The target was an exonuclease domain-containing protein from Gammaproteobacteria.

Target sequence: MRKHPCPAIIDIEASGFGAHSYPIEIGAVNARGDRYCALIQPQPDWTHWSEQAQRIHGIARELALNSGKPARQVCAELNQFLGAITCYSDAWTHDSPWLTRLFFAGRTNPSFHLSPIELIASEDQLLCWDETKQRLQQQLAIRRHRASGDAYLIQQTYLATRQLANCPTKVAERRAAGKGL

Starting antibody Fv, with each chain numbered sequentially: VH: EVQLLESGGGLVQPGGSLRLSCAASGFTFSSREMSWVRQAPGKGLEWVSSISPSGGSTYYADSVKGRFTISRDNSKNTLYLQMNSLRAEDTAVYYCARRFGYLVESLKGLDVWGQGTTVTVSS VL: QAVLTQPASLSASPGASASLTCTLRSGLIVQFLPIYWYQQKPGSPPQYLLRYNNDADKQQGSGVPSRFSGSKDASANAGILLISGLQSEDEADYYCMIEFFDILVFGGGTKLTVL

Structure prediction before any mutation:
């Protein structure tokens, strides 16, 4: 069982879901708790847009076009901010392809690796993950669906679920329930 | 032991239909995403379709979209592939495969494969 | 343009090492995508060998000998399957695979011959 003291986290807001979607905002929190956030200027051929996604994250396409940073600049800033470490994501299936699009568009080699948070979270942590994340989002008054706030929330969820997983009564209760299924 | 057993293959005319089944045993079927992968004679592997553990999400290769339907019956531990409007290029061995679970390691990849069932589409 | 490119064949001597490459198409970045490897012998279904994403994120398939290992060459945008101490039973077809969003993509396969 691998122990990880404080994971660096990436989270991404996108134009929507699916094969034509692209990143519009990226947030990161490093192991020291520093935060990075950037709005990404869409490439000319990045034309997909989901109105439902906009209603969730609150970012208009025109805001990204007018105020976003060029992809190359965001890639350089991310490399500087993260260095040569492994970062984690709780939405791996989508964050990995979105990072790929960003770094390809920025013509930049990434300095860091990306892995799913499930690799370093114990089974006991994962059993209480969603409920802990929801509680912390409310407790910390985090505005959801903005990338740096969500990245911080994910990091705090990891730390809080680790604390819960170290409680003998809670661990025994959750294991008994899992085994009974 | 974990086993996947495909059935339902056979010879069919172009434009015809066929339904493949995959019987699963030795694991909690309802907790796993499942996939179909095919291999045309003398050719490589081609992913066809995947289905979420509940059956609520389905995914298809562009080559079969609109013609094939993946489904599952978790009460019978069985995966299905309904193939309609069959074409000669659908001729292949069809494998049922299990995706890695959502536990600690990976949510990706195919860890268990069946023996395959052969579909031949010819006039 | 193929998404994943593997050489069609490779030959190597018993006891030697074979290095099988899986090159990603422009637009994909190998550093962000786990590479899955499968072995297929004639008349048999494919079998899972291993996954490699990075040294902290890798997995050997059940029963797969440690002489099989994965790595990546970022400058070539490629995943690598290394087979050391080649044995005659290693003669097979080898496929790489990635997942991109919700689709799976296989390489064309490499036929390894052990002479």

Every structure and outcome here was computed by a prediction model, and binding was never measured.

## Trial 1: L:Asn54Thr

The substitution was in CDR-L2 (L: and H: mark the antibody's light and heavy chains, and unprefixed residues are the target's). The starting design could not be placed reliably on the target, so L:Asn54 had no assignable contacts. Predicted affinity increased, making this the working design. L:Thr54 rested against His113, where its methyl group may have offered the ring a better packing surface.

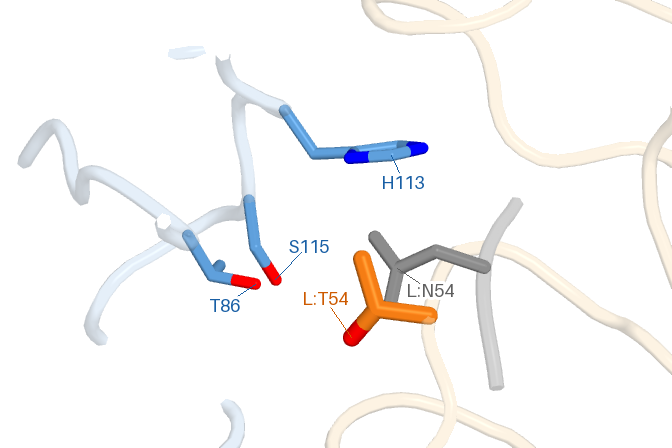
L:Asn54Thr near Thr86, His113 and Ser115, with the old side chain gray, the new one orange and target residues blue. Throughout, dashed lines are the polar contacts of just the one model drawn; the description keeps to bonds found in a majority of the models.

## Trial 2: L:Asn53Leu/L:Phe101Gly

L:Asn53 in CDR-L2 had hydrogen-bonded to the Leu114 backbone, while L:Phe101 in CDR-L3 lay against Ala19, His94, Pro97, Trp98 and Arg101. The pair brought a large predicted loss and left no reliable binding mode. Leucine's side chain cannot hydrogen-bond and glycine removes the entire ring, so either could have been responsible.

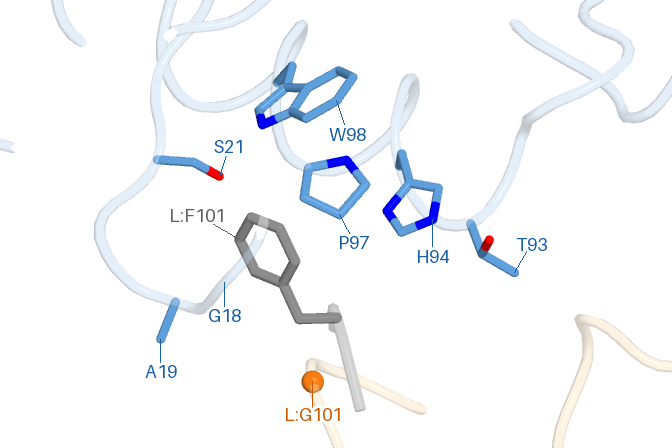
L:Phe101Gly with target residues including Ala19, His94, Pro97 and Trp98.

## Trial 3: H:Leu110Met/L:Phe100Ala

H:Leu110 in CDR-H3 had no consistent target contact, whereas L:Phe100 in CDR-L3 touched Pro97 and Thr100. This variant was far inferior by the score, and its placement became uncertain. Stripping a ring from the target helix was a plausible cause, although an indirect effect of the methionine could not be excluded.

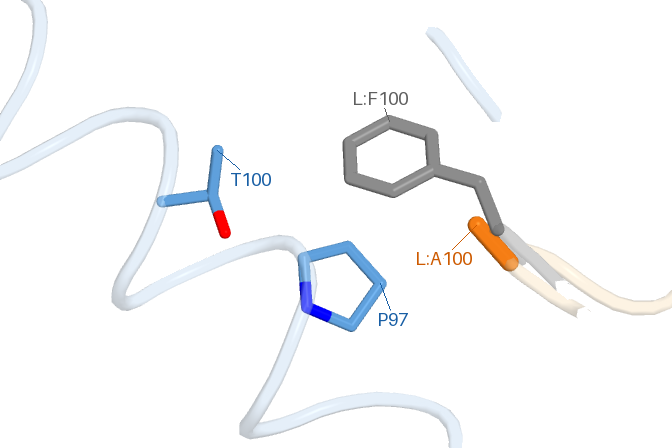
L:Phe100Ala beside Pro97 and Thr100.

## Trial 4: L:Leu33Glu/L:Asp57Leu

L:Leu33 in CDR-L1 had grazed Trp92 and Ser96. L:Asp57 in CDR-L2 had hydrogen-bonded to Ser115 and packed against it and Leu119. Predicted affinity decreased sharply, with no dependable complex to inspect. The glutamate may have put charge where a nonpolar residue supported the loop, and the new leucine could not keep the bond to Ser115.

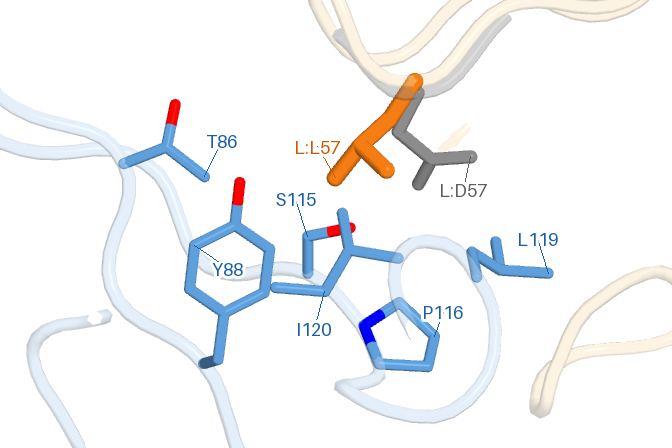
L:Asp57Leu superimposed on the working design's pose, near Tyr88, Ser115 and Leu119.

## Trial 5: H:Ser106Asp/L:Ser26Gly

H:Ser106 in CDR-H3 had sat against Glu118, and L:Ser26 in CDR-L1 had just reached Phe104. The substitutions were expected to hurt badly, and the antibody lost its defined position. Aspartate may have been a poorer neighbour for acidic Glu118 than a small hydroxyl, while glycine could have loosened CDR-L1.

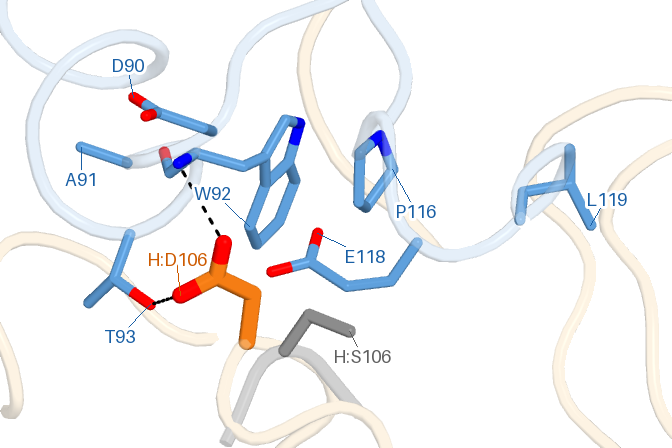
H:Ser106Asp among target residues including Asp90, Trp92, Pro116 and Glu118.

## Trial 6: H:Ser106Trp/L:Asn53Met

This trial replaced both the serine beside Glu118 and the asparagine bonded to the Leu114 backbone. The result was a predicted loss, though the complex remained interpretable. H:Trp106 still touched Glu118, and L:Met53 packed against Trp92 without the backbone bond. Elsewhere, H:Leu103 lost Leu126 and L:Phe101 lost His94. The missing hydrogen bond, or a shift to accommodate the added bulk, might have outweighed the new packing.

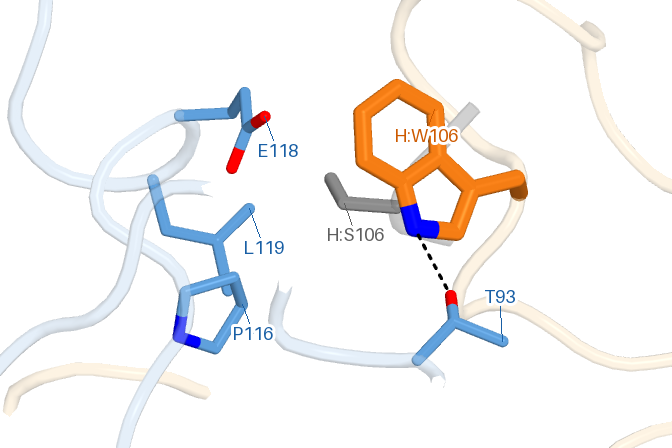
H:Ser106Trp near Thr93, Pro116, Glu118 and Leu119.

## Trial 7: H:Ser106Asn/L:Arg51Lys

The serine against Glu118 was changed alongside L:Arg51, a framework residue in marginal contact with Leu119. Predicted affinity fell steeply, and no trustworthy arrangement emerged. The contacts did not explain so large an effect. Asparagine is neutral and the tryptophan variant had stayed in place, so neither charge nor size alone accounted for the results at H:106.

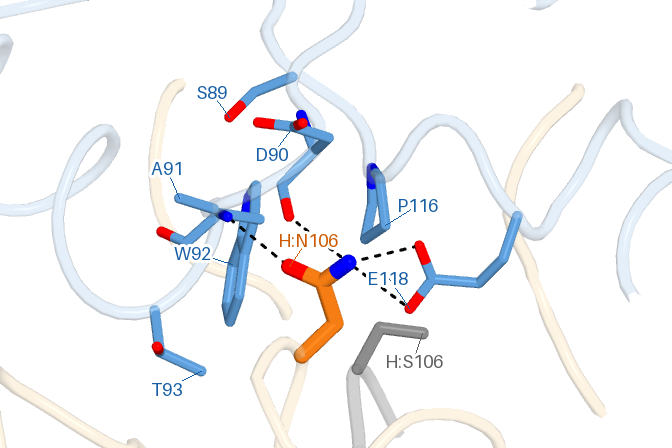
H:Ser106Asn with Trp92, Thr93, Pro116 and Glu118 among its surroundings.

## Trial 8: L:Phe100Met

Only L:Phe100, which lay on Pro97 and Thr100, was altered. The predicted loss was large, and the binding mode became unresolved. Here the effect belonged to a single position. Together with the earlier alanine variant, it suggested that this helix surface favored a flat, rigid ring, for which a flexible hydrophobic chain was no substitute.

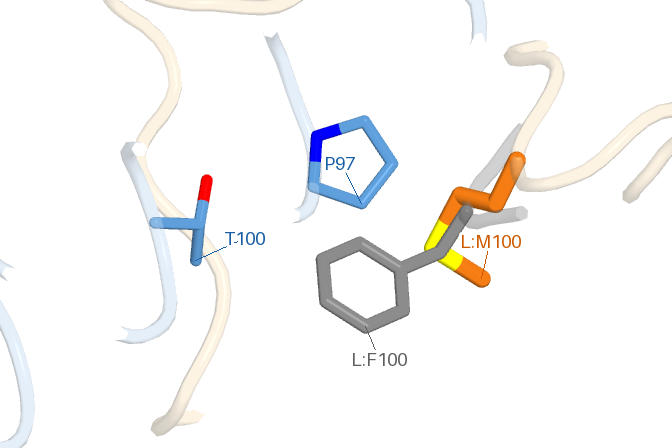
L:Phe100Met next to Pro97 and Thr100.

## Trial 9: H:Ser106Glu/L:Glu99Asp

H:Ser106 had contacted Glu118, and L:Glu99 in CDR-L3 had brushed Trp92 and Thr93. By the score the pair was far inferior, and it could not be positioned with confidence. Repulsion from Glu118 may have contributed. Each replacement of this serine had accompanied a loss, but always with a second substitution that could share the blame.

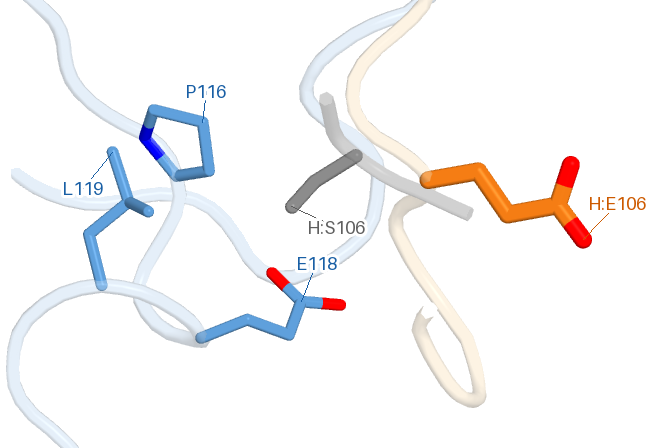
H:Ser106Glu beside Pro116, Glu118 and Leu119.

## Trial 10: L:Phe32Tyr/L:Asn53Phe

L:Phe32 in CDR-L1 had nestled among Leu99, Thr100, Phe103, Pro110, Phe112 and Leu114, with its backbone bonded to Ser96. L:Asn53 had bonded to the Leu114 backbone. A large predicted loss followed, without a credible complex. Tyrosine's hydroxyl probably suited the mostly nonpolar pocket poorly, and phenylalanine at L:53 offered the target strand no polar partner.

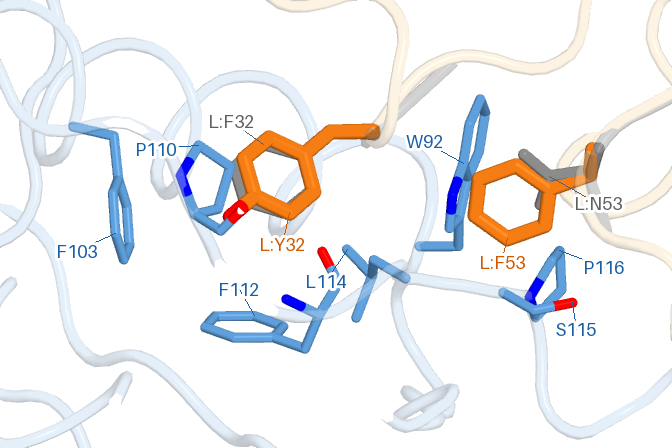
L:Phe32Tyr/L:Asn53Phe overlaid on the working design's pose, near Trp92, Phe103, Phe112 and Leu114.

## Trial 11: L:Val30Leu/L:Asp57His

L:Val30 in CDR-L1 had made no lasting target contact, while L:Asp57 had bonded to Ser115 and touched Leu119. Together the substitutions were expected to hurt greatly, and the antibody's placement was unreliable. Leucine might have disturbed the loop carrying L:Phe32, or histidine might have upset the Ser115 contact. This trial could not separate the two.

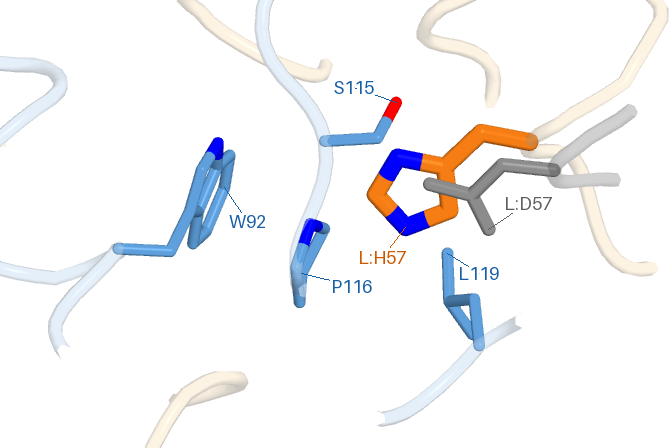
L:Asp57His near Trp92, Ser115, Pro116 and Leu119.

## Trial 12: L:Phe32Met/L:Phe101Ile

L:Phe32 had occupied the pocket around Leu99, Phe103 and Phe112, and L:Phe101 had covered the patch around His94 and Trp98. Predicted affinity decreased greatly, leaving no clear binding mode. Both replacements were still hydrophobic, which suggested that aromatic shape mattered at one or both sites.

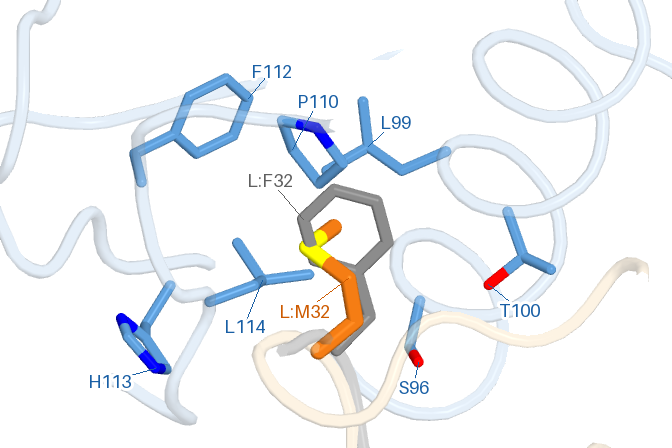
L:Phe32Met placed on the working design's pose, among Leu99, Thr100, Pro110 and Phe112.

## Trial 13: L:Pro34Ile/L:Asp57His

L:Pro34 in CDR-L1 had rested on Trp92, and L:Asp57 had engaged Ser115 and Leu119. The pair gave a large predicted gain and joined L:Thr54 in the working design.

L:Ile34 reached Pro116 as well as Trp92. L:His57 kept Leu119 and exchanged Ser115 for packing and a hydrogen bond with Tyr88. H:Tyr102 also gained contact with Leu181, and H:Lys108 with Thr93. Fuller coverage of this largely hydrophobic surface probably helped. Because the same histidine had appeared in a large loss in trial 11, its partner substitution evidently mattered, but neither change was tested alone.

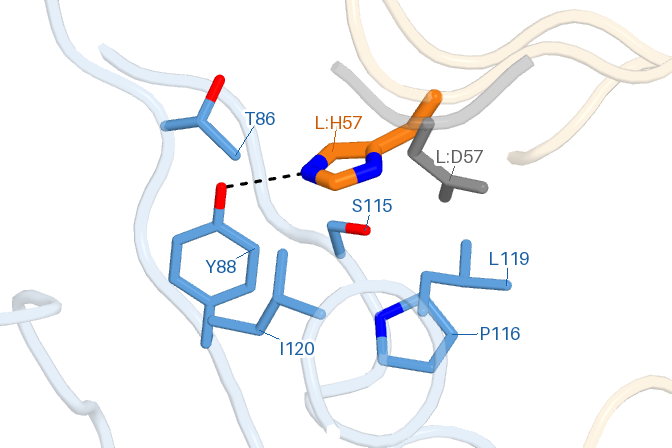
L:Asp57His with target residues including Tyr88, Ser115 and Leu119.

## Trial 14: L:Phe32Tyr/L:Thr54Lys

In the new working design, L:Phe32 touched Leu99, Thr100, Phe103, Pro110 and Phe112, and L:Thr54 lay against His113. The variant was far inferior by the score.

L:Tyr32 kept Thr100, Pro110 and its backbone bond to Ser96, but lost Leu99, Phe103 and Phe112. L:Lys54 traded His113 for a hydrogen bond to Thr86. L:Ile29 came away from Phe103 and Pro110, and H:Tyr102 from Leu181. H:Leu103 gained packing with Asp90 and Trp129 and a bond from its backbone to Glu118, which did not compensate. The pattern again suggested a pocket that disfavored the hydroxyl, though lysine may have contributed.

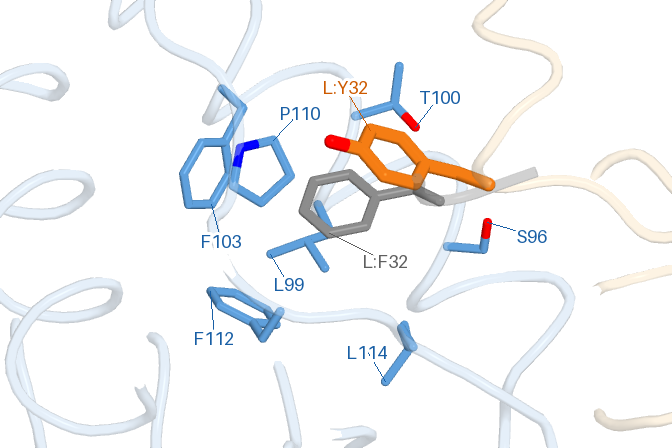
L:Phe32Tyr near Ser96, Leu99, Phe103, Pro110 and Phe112.

## Trial 15: H:Val104Leu/L:Glu99Ile

H:Val104 in CDR-H3 had no persistent target contact, and L:Glu99 now packed against Trp92. Predicted affinity increased, so both substitutions were carried forward.

The new side chains explained little directly, since H:Leu104 still lacked a stable contact and L:Ile99 only skimmed Trp92. However, H:Leu103 gained Glu123, H:Leu107 gained Leu119, and the H:Ser106 backbone bonded to Glu118. The benefit may therefore have come indirectly, from a better-seated CDR-H3.

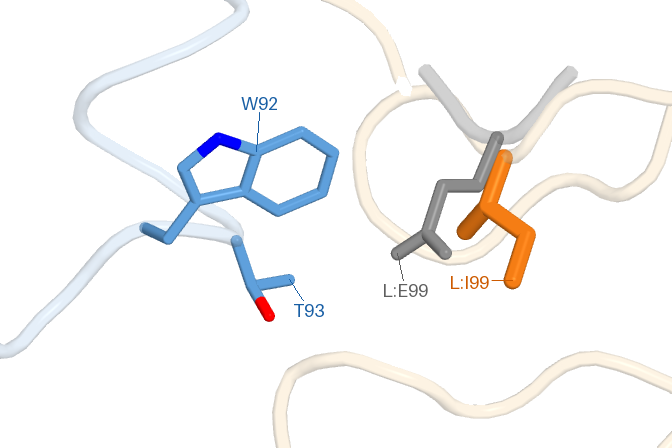
L:Glu99Ile beside Trp92 and Thr93.

## Trial 16: H:Glu105Asn/H:Leu107Trp

Within CDR-H3, H:Glu105 had lightly contacted Thr93 and Glu118, and H:Leu107 had leaned on Leu119. Predicted affinity was essentially unchanged, and the working design stayed as it was. H:Asn105 grazed only Thr93, while H:Trp107 spread across Trp92, Pro116 and Leu119. Meanwhile H:Ser106 lost its Pro116 contact and its backbone bond to Glu118, which may have cancelled the value of the larger ring.

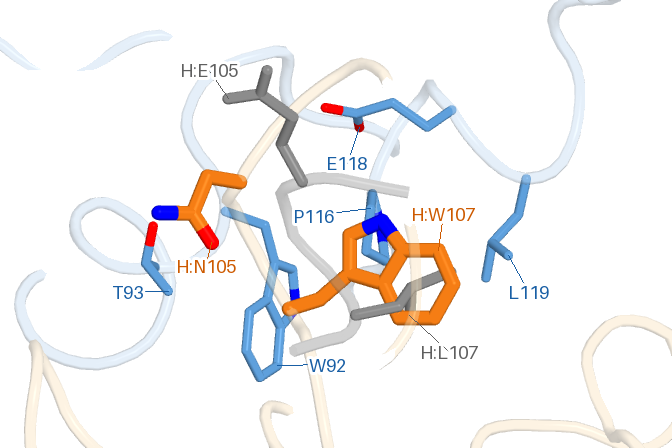
H:Glu105Asn/H:Leu107Trp with Trp92, Thr93, Pro116, Glu118 and Leu119.

## Trial 17: H:Leu103Tyr/L:Asn53Tyr

H:Leu103 in CDR-H3 had packed against the helical residues Glu123 and Leu126, and L:Asn53 had bonded to Ser115 and the Leu114 backbone. The predicted loss was large, and no convincing complex remained. Tyrosine was probably too long to reproduce asparagine's bonds, consistent with the losses whenever that short amide was replaced. The effect at H:103 could not be separated.

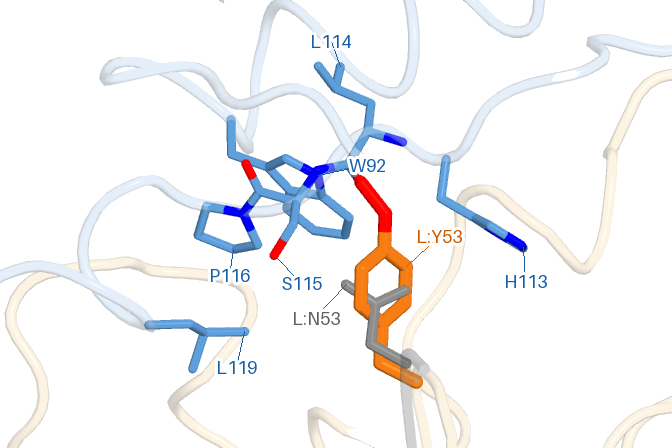
L:Asn53Tyr near Trp92, His113, Leu114 and Ser115.

## The overall best and what the predictions favored

The best design came from trial 15 and carried H:Val104Leu/L:Pro34Ile/L:Asn54Thr/L:Asp57His/L:Glu99Ile. It was far superior to the start by the score, with a confidently modelled interface.

Final sequence: VH: EVQLLESGGGLVQPGGSLRLSCAASGFTFSSREMSWVRQAPGKGLEWVSSISPSGGSTYYADSVKGRFTISRDNSKNTLYLQMNSLRAEDTAVYYCARRFGYLLESLKGLDVWGQGTTVTVSS VL: QAVLTQPASLSASPGASASLTCTLRSGLIVQFLIIYWYQQKPGSPPQYLLRYNTDAHKQQGSGVPSRFSGSKDASANAGILLISGLQSEDEADYYCMIIFFDILVFGGGTKLTVL

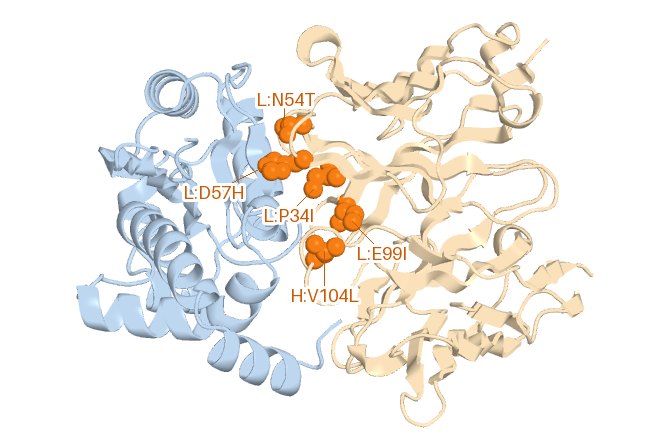
The whole final complex, with the target pale blue, the binder pale orange and side chains that differ from the start as orange spheres.

The predictions favored light-chain phenylalanines against the target's helical face: L:Phe32 in the pocket by Leu99, Phe103 and Phe112, flanked by L:Ile29, with L:Phe100 on Pro97 and L:Phe101 by His94 and Trp98. Of these, only L:Phe100 was tested alone. Along the strand from His113 to Ser115, they favored polar groups, with L:Asn53 and the L:Gln31 backbone supplying hydrogen bonds and compact L:Thr54 packing against His113.

The preferred design also paired a branched hydrophobic residue at L:34, on Trp92 and Pro116, with histidine at L:57 against Tyr88. In CDR-H3 it kept leucines at H:103 and H:107 against Leu126 and Leu119, and a small hydroxyl at H:106 beside Glu118.

By these predictions, the changes to avoid were nonaromatic replacements for the phenylalanines, a hydroxyl on the L:32 ring, hydrophobic or aromatic residues at L:53, and acidic or larger residues at H:106, although most of that evidence came from paired substitutions.